# Tuning a nanobody against an Enterococcus fibronectin type III-like domain

The target was an Enterococcus protein containing a fibronectin type III-like domain, and the sequence shown may cover only that domain.

Target: MSYTTFSMSPISIKEKGKNCLKVTTTVSNKGSRDGYEVVQLYIGAQYGRYIRPTKDLVAYKKVFVKSGDSVTVSFELTNKDFKYYDEEFNEIIDDGAYWIMVGNDSSQALTNKEEIEVRINE

Starting nanobody: QVQLVESGGGLVQAGGSLRLSCAASGIKIKHRNMAWYRQDPGKQRALVARIETDGDIEYDDSVKGRFTISRDNAKNTVHLQMNSLKPEDTAVYYCNARALLSDVDYWGQGTQVTVSS

A model of the two together, with the target as the first chain:
């Protein structure tokens, strides 16, 4: 049984230079006890030349949040976070639309997502 | 297909005003920095104004206090309000966005601004 209740804000995605996206959310402790929340960042490609997972966990952070407080959590994504493998095991990245998703598990993350367009292959 | 389409250019007398608009399609501007550049004949494109994702704004010194850049993420548009126009503001004005996570830029076709004395 959980001793406290957390909520997460909608994610904010900001361009930071040429090869960096900053993904930010705020975790709020709505319960009566201090606790930890695990904040997970997923990427889901909407297109793929080859078979790949529909959702990839690319980062996580465990954060302590006092009762009644909020904590801002940020992640940085670069083009390497979008790689997967073709059938000959070469590293590839697809251009196109992606979901960026943040939650405390893979299911919650599906409800806290933003679409971006990525163009890495000239 | 990413497109940036500028509008609002034209001929105006010195001291007048114009409002340029840039409509984006195929990308969502809310996640990226947007800019206006201008190009005099025979010269390279020069930055006029940039508006960052977080709302930070940079202006070229020659336009500070006269031009205002703004964005409307819901309508996916960027604007440049141009007041107190001078003949030296005559140029083709281009809307610009960078493709995320790369060196590739998107450019519009440009809109002509001509300021007569």
């Amino acid at each position: 049984m959980s001793y406290t209740t957390f909520s997460m804000s909608p994610i904010s995605i900001k361009e930071k230079g040429k090869n960096c996206l900053k993904v930010t959310t705020t975790v709020s402790n709505k319960g009566s006890r201090d606790g930890y929340e695990v904040v997970q960042l997923y990427i889901g490609a909407q297109y793929g030349r080859y078979i790949r997972p529909t959702k990839d966990l690319v980062a996580y952070k465990k954060v302590f949040v006092k009762s009644g407080d909020s904590v801002t959590v940020s992640f940085e994504l670069t083009n390497k976070d979008f790689k997967y493998y073709d059938e000959e095991f070469n590293e590839i990245i697809d251009d196109g639309a992606y979901w960026i998703m943040v939650g405390n598990d893979s299911s919650q993350a599906l409800t806290n997502k933003e679409e971006i367009e990525v163009r890495i292959n000239e | 297909q990413v497109q940036l389409v500028e509008s609002g250019g034209g001929l105006v007398q010195a001291g007048g005003s114009l409002r340029l608009s840039c409509a984006a399609s195929g990308i969502k501007i809310k996640h990226r920095n947007m800019a206006w550049y201008r190009q005099d004949p025979g010269k390279q494109r020069a930055l006029v104004a940039r508006i960052e994702t977080d709302g930070d704004i940079e202006y070229d010194d020659s336009v500070k206090g006269r031009f205002t850049i703004s964005r409307d993420n819901a309508k996916n548009t960027v604007h440049l309000q141009m007041n107190s126009l001078k003949p030296e503001d005559t140029a083709v004005y281009y809307c610009n966005a960078r493709a995320l996570l790369s060196d590739v830029d998107y450019w519009g076709q440009g809109t002509q601004v001509t300021v007569s004395s």

The site spanned two target stretches, I13 to L21 and E115 to E122, plus nearby F82, and mixed charged with hydrophobic side chains. Numbering runs sequentially along each chain rather than by an antibody scheme. All structures and outcomes here came from prediction, not experiment.

Each variant was built on, and compared with, the best design so far. Substitutions came in pairs, so their separate effects usually remained uncertain.

## Around target K14 and E15

N33I/L100F, in CDR1 and CDR3, was expected to be a much weaker binder than the start. Binder N33 had made a backbone hydrogen bond with target E15, while L100 lay against target E15 and L21. The variant could not be placed reliably, leaving the cause unclear.

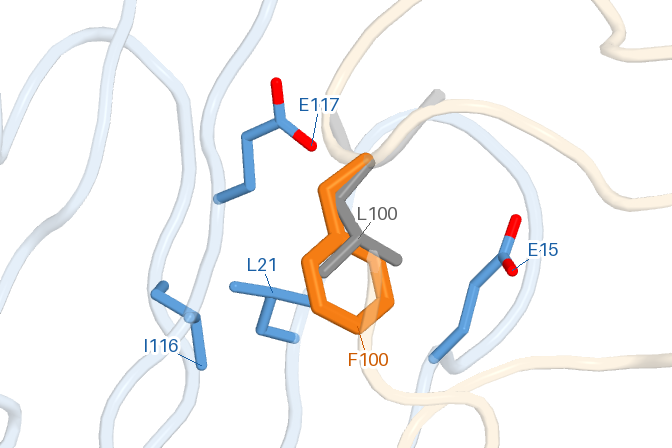
L100F near target E15, L21 and I116, with the old side chain gray, the new one orange and target residues blue. Throughout, dashed lines are the polar contacts of just the one model drawn; the text goes by what most predictions agree on, which may be fewer bonds.

H31L/R32W, both in CDR1, gave an expected stronger binder and was carried forward. Leucine gave up histidine's backbone hydrogen bonds but lay along target E115, I116 and E117. Tryptophan settled against target E117 and R119, where arginine had made little contact. Broader packing on this strand may have outweighed the lost bonds.

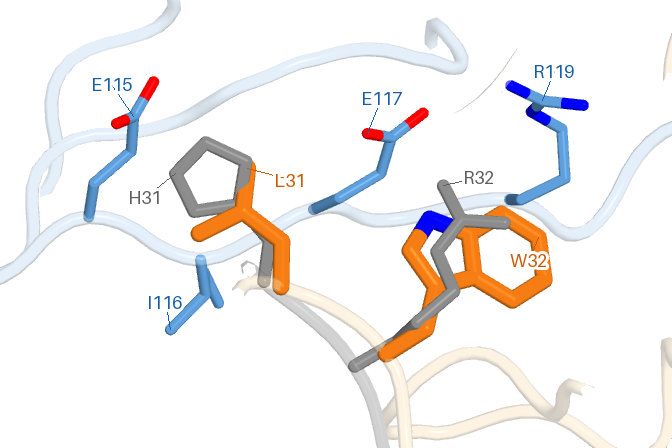
H31L/R32W beside target E115, I116, E117 and R119, with the old binder laid onto the new pose.

The CDR2 pair D54I/D56Y was expected to bind far more weakly. Both aspartates had formed salt bridges with target K14. Their replacements only packed against target I13 and K14, probably a poor exchange for the charge pairing.

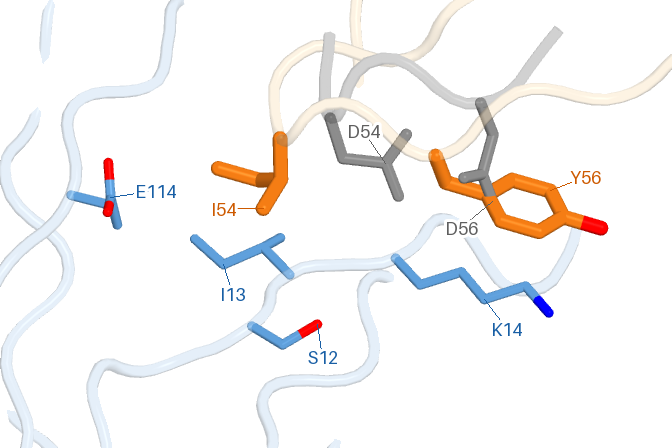
D54I/D56Y near target I13 and K14.

## CDR3 and the flanks of CDR1

A much weaker binder was also predicted for L100Y/S102L in CDR3. Binder L100 had nestled against target E15, L21 and I116, and S102 had hydrogen-bonded to the backbone of target R119. Added bulk may have been hard to accommodate, but no dependable pose emerged.

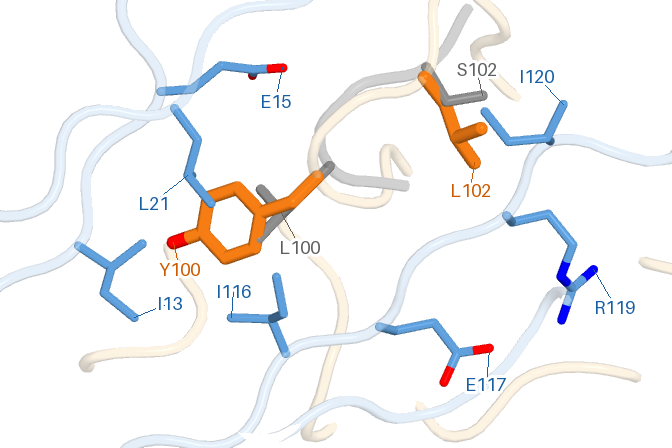
L100Y/S102L near target E15, L21, R119 and I120.

G26L/L100I left expected binding about the same and was not kept. Position 26, in CDR1, went from grazing target R119 to having no consistent contact. Isoleucine at 100 preserved leucine's contacts, suggesting that a similarly sized aliphatic group fitted there.

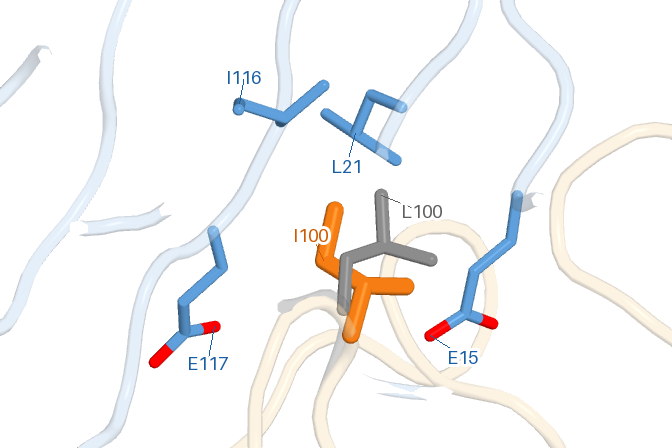
L100I beside target E15, L21 and I116.

With N33S/Y106K, a weaker binder was expected. The shorter serine lost asparagine's hydrogen bond to target E15. In CDR3, lysine traded tyrosine's hydrogen bond with target R119 for a salt bridge with target E122, which apparently did not compensate.

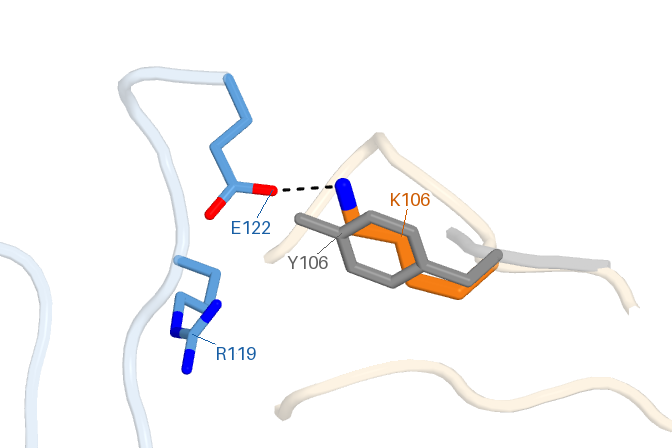
Y106K near target R119 and E122.

L31N/D56K was likewise expected to be a weaker binder. Asparagine hydrogen-bonded to target E115 but lacked leucine's packing on target I116 and E117. Lysine at 56 lost the salt bridge to target K14, as a positive side chain would.

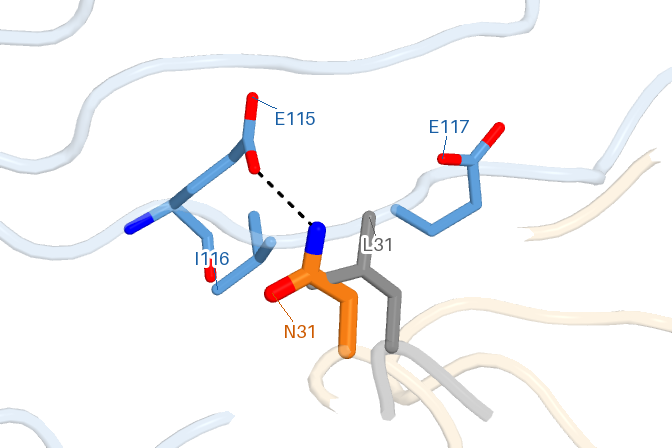
L31N beside target E115, I116 and E117.

The CDR1 variant K28R/I29V was expected to be a stronger binder and became the best design so far. Neither position had kept a consistent target contact in the preceding design. Arginine now formed a salt bridge with target E115, plausibly helped by its broad charged tip. Valine stayed out of contact, though an indirect effect remained possible.

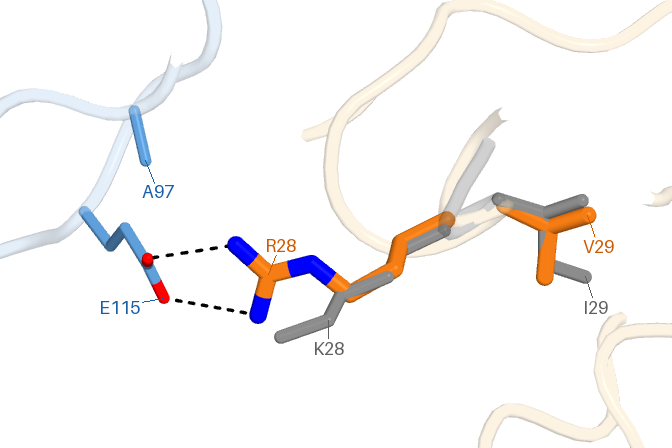
K28R/I29V near target A97 and E115.

## Facing target E115 and E117

L31R/W32Y was expected to bind much more weakly. Arginine added salt bridges to target E115 and E117, and tyrosine hydrogen-bonded to target R119 instead of E117. However, tryptophan's packing on target R119 disappeared, as did the bonds from binder R28 and N33 to target E115 and E15. The new charge pairs may have come at the expense of established contacts.

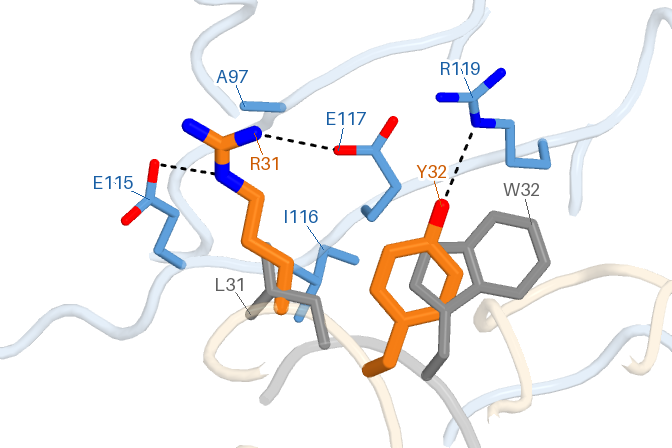
L31R/W32Y near target E115, E117 and R119.

For W32Q/R98Y, the expectation was again a far weaker binder. Glutamine kept the hydrogen bond to target E117 but lacked the ring that had covered target E117 and R119. In CDR3, tyrosine replaced arginine's salt bridge to target E15 with a hydrogen bond and packing. Either loss could have mattered.

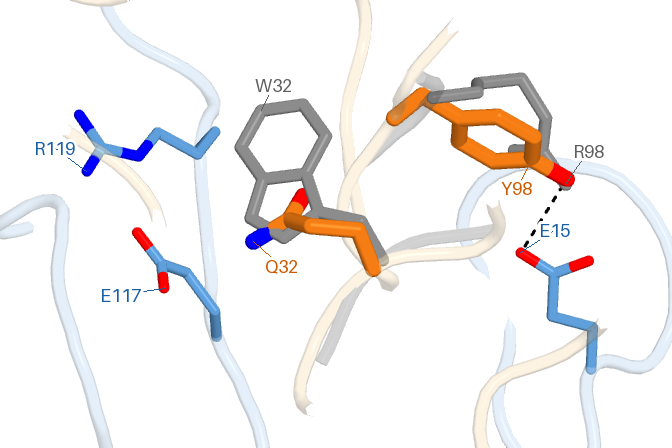
W32Q/R98Y beside target E15, E117 and R119.

## The CDR3 tip and neighbouring loops

L101Q/S102W produced what was expected to be a much weaker binder. Binder L101 had sat among target N19, C20, L21, T78 and F82, whereas polar glutamine retained contact only with N19 and L21. Tryptophan reached target F82 and V118 but forfeited serine's bond to the target R119 backbone. Covering the hydrophobic patch from next door seemed not to suffice.

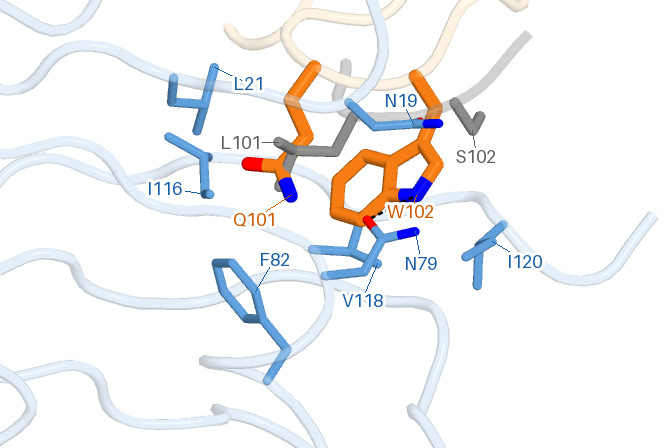
L101Q/S102W near target N19, L21, F82 and V118.

Expected binding fell sharply with L31M/D103I. Methionine retained target E115 and E117 but lost I116. In CDR3, isoleucine gave up aspartate's contact with target K18 and only brushed target N19. These modest changes did not readily explain so large a drop.

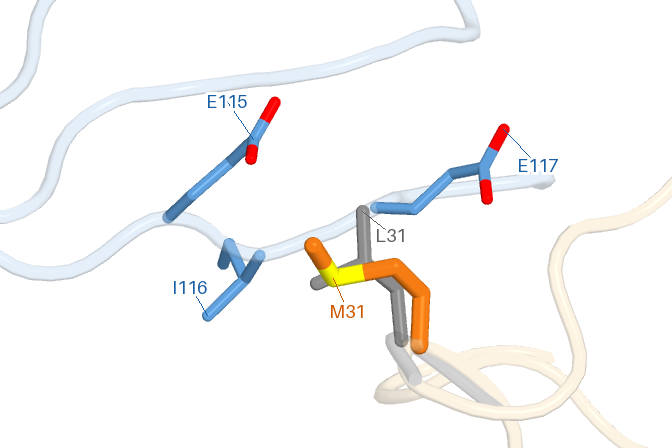
L31M beside target E115, I116 and E117.

G26R/D54F was expected to be neither a stronger nor a weaker binder, and was set aside. Arginine lost glycine's backbone hydrogen bond to target R119. Phenylalanine exchanged the salt bridge with target K14 for packing on target I13, K14 and I116. Position 54 thus appeared able to do without its charge, at least with binder D56 present.

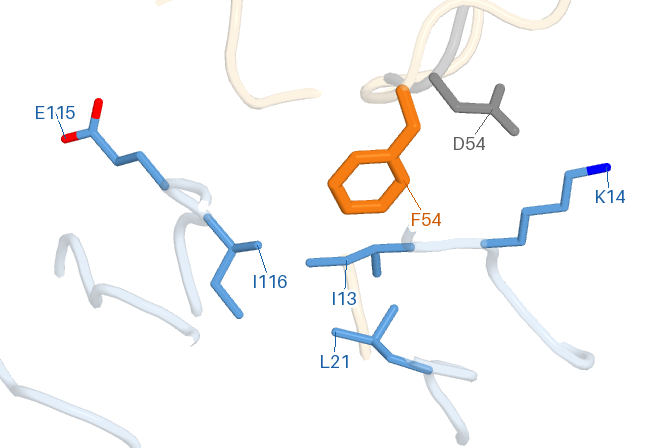
D54F near target I13, K14 and I116.

A far weaker binder was expected from L100F/L101I. Phenylalanine kept leucine's contacts and added target I13. Isoleucine, which branches closer to the backbone, shifted from target C20, L21 and F82 toward V118 and I120. This suggested that shape mattered at 101 as well as hydrophobicity, although phenylalanine may have contributed.

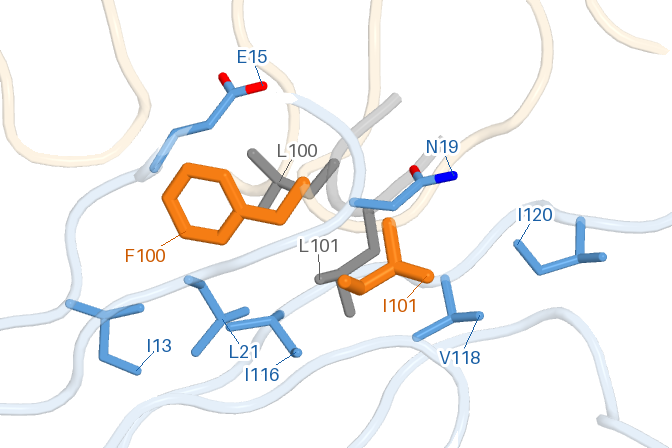
L100F/L101I near target I13, L21, V118 and I120.

L31N/A99L, spanning CDR1 and CDR3, was expected to be a much weaker binder too. It removed leucine's packing along target E115 to E117 and enlarged an alanine that had just skimmed target E15 and R119. With no trustworthy pose, the contacts offered no explanation.

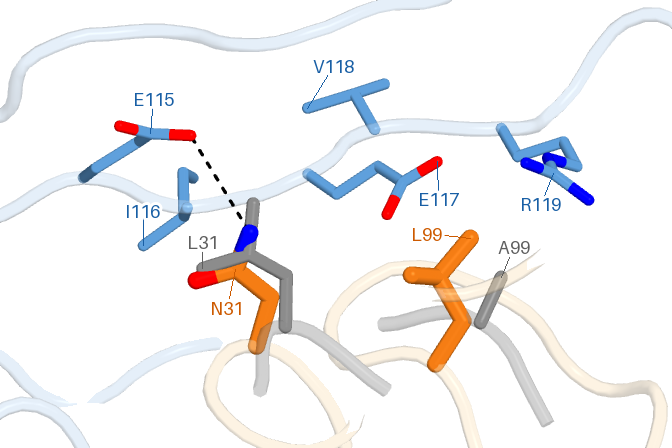
L31N/A99L near target E115, E117 and R119.

I27F/L100Y was expected to bind more weakly. Position 27, in CDR1, remained at the fringe near target R119. Tyrosine kept leucine's packing and gained backbone hydrogen bonds with target E117 and R119, but binder D54 lost its salt bridge and V104 left target R119 and I120. The ring may have nudged the surrounding interface.

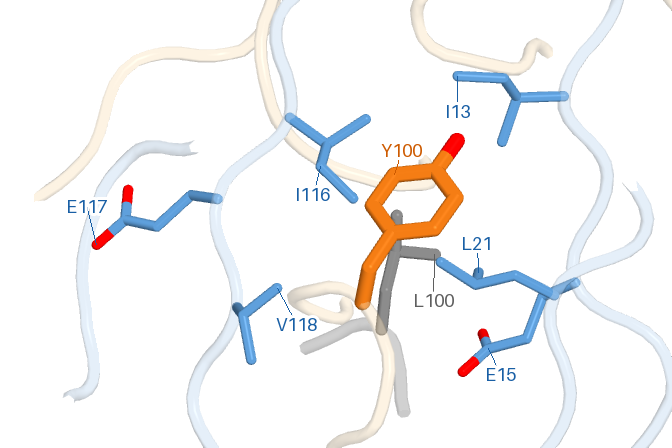
L100Y beside target E15, L21, I116 and E117.

W32K/L101Y also yielded an expected weaker binder. Lysine formed a salt bridge with target E117 but lacked tryptophan's packing. Tyrosine covered leucine's patch and extended to target V118 and I120, while binder L100 lost target E15 and I116. Extra contacts at the tip apparently failed to offset losses elsewhere.

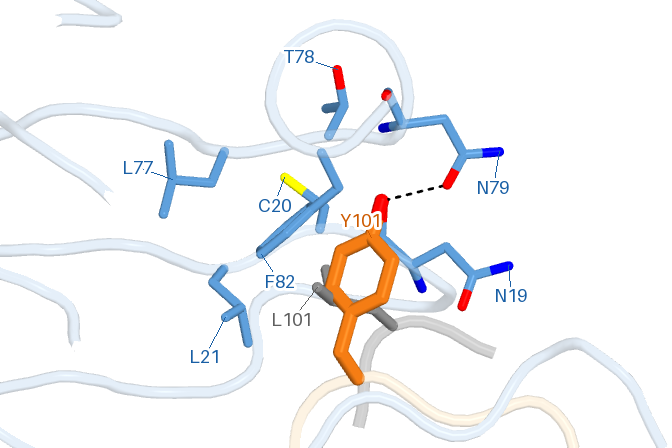
L101Y near target N19, L21, N79 and F82.

## CDR3 along target V118 to E122

D103R/V104R, both in CDR3, was expected to be a stronger binder and was carried forward. R103 made less contact with target K18 than aspartate had, and R104 touched only target E122, where valine had also covered R119 and I120. Binder E52 gained a salt bridge to target K14. Positive charge near acidic target E122 may have helped, but neither arginine formed a salt bridge, and the contacts left the gain largely unexplained.

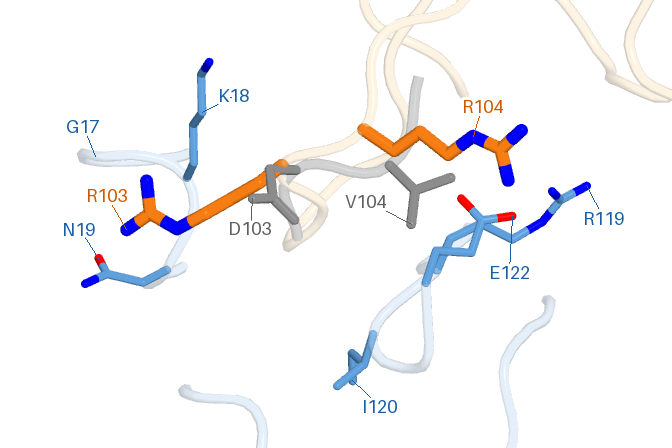
D103R/V104R near target K18, I120 and E122.

L31I/L101N was expected to be a far weaker binder. Isoleucine matched leucine's contacts with target E115 and E117. Asparagine hydrogen-bonded to target N79 and R119 but withdrew from target N19, C20, L21, F82 and I120, making lost hydrophobic packing the likelier cause.

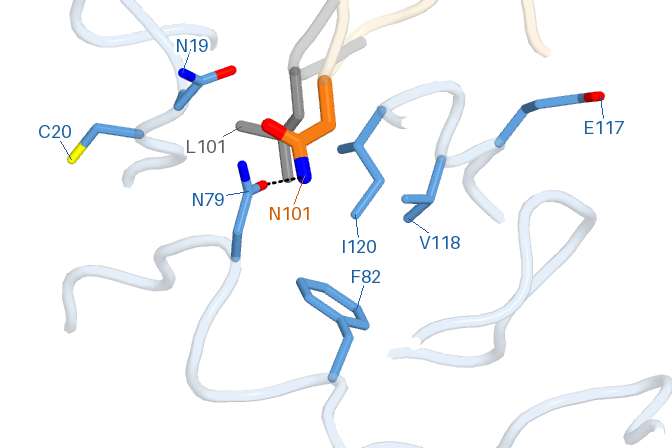
L101N near target N79, F82, V118 and I120.

## What the predictions favored

The best design overall carried K28R/I29V/H31L/R32W/D103R/V104R. It had a confidently modelled interface and was expected to be a much stronger binder than the start.

Final nanobody: QVQLVESGGGLVQAGGSLRLSCAASGIRVKLWNMAWYRQDPGKQRALVARIETDGDIEYDDSVKGRFTISRDNAKNTVHLQMNSLKPEDTAVYYCNARALLSRRDYWGQGTQVTVSS

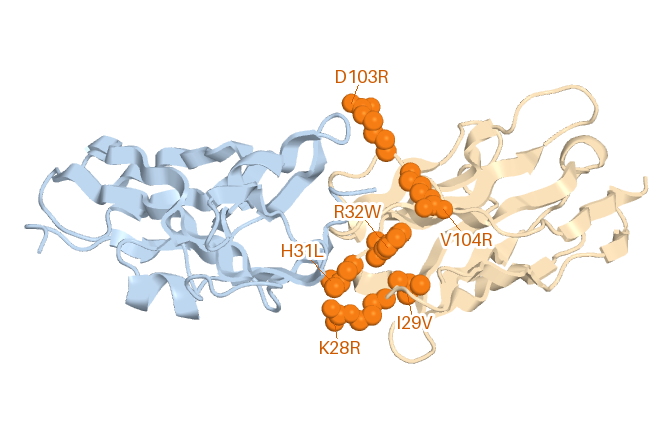
The final complex, with the target pale blue, the binder pale orange and side chains that differ from the start as orange spheres.

The predictions favored a hydrophobic CDR3 tip, with leucine at binder position 101 against target L21 and F82, and leucine or isoleucine at 100. In CDR1, they favored L31 and the broad ring of W32 along target E115 to R119.

Around that packing, they favored complementary polar groups: binder R28 for target E115, N33 and R98 for target E15, and CDR2 acids for target K14, with D54 apparently replaceable by phenylalanine. Arginines at 103 and 104 were favored as a pair.

The changes to avoid, judging from paired substitutions, were aromatic rings at 100, replacements for L31, W32 or L101, bulky residues at 102, and loss of D56. New salt bridges or hydrogen bonds seldom improved predicted binding when established packing was lost with them.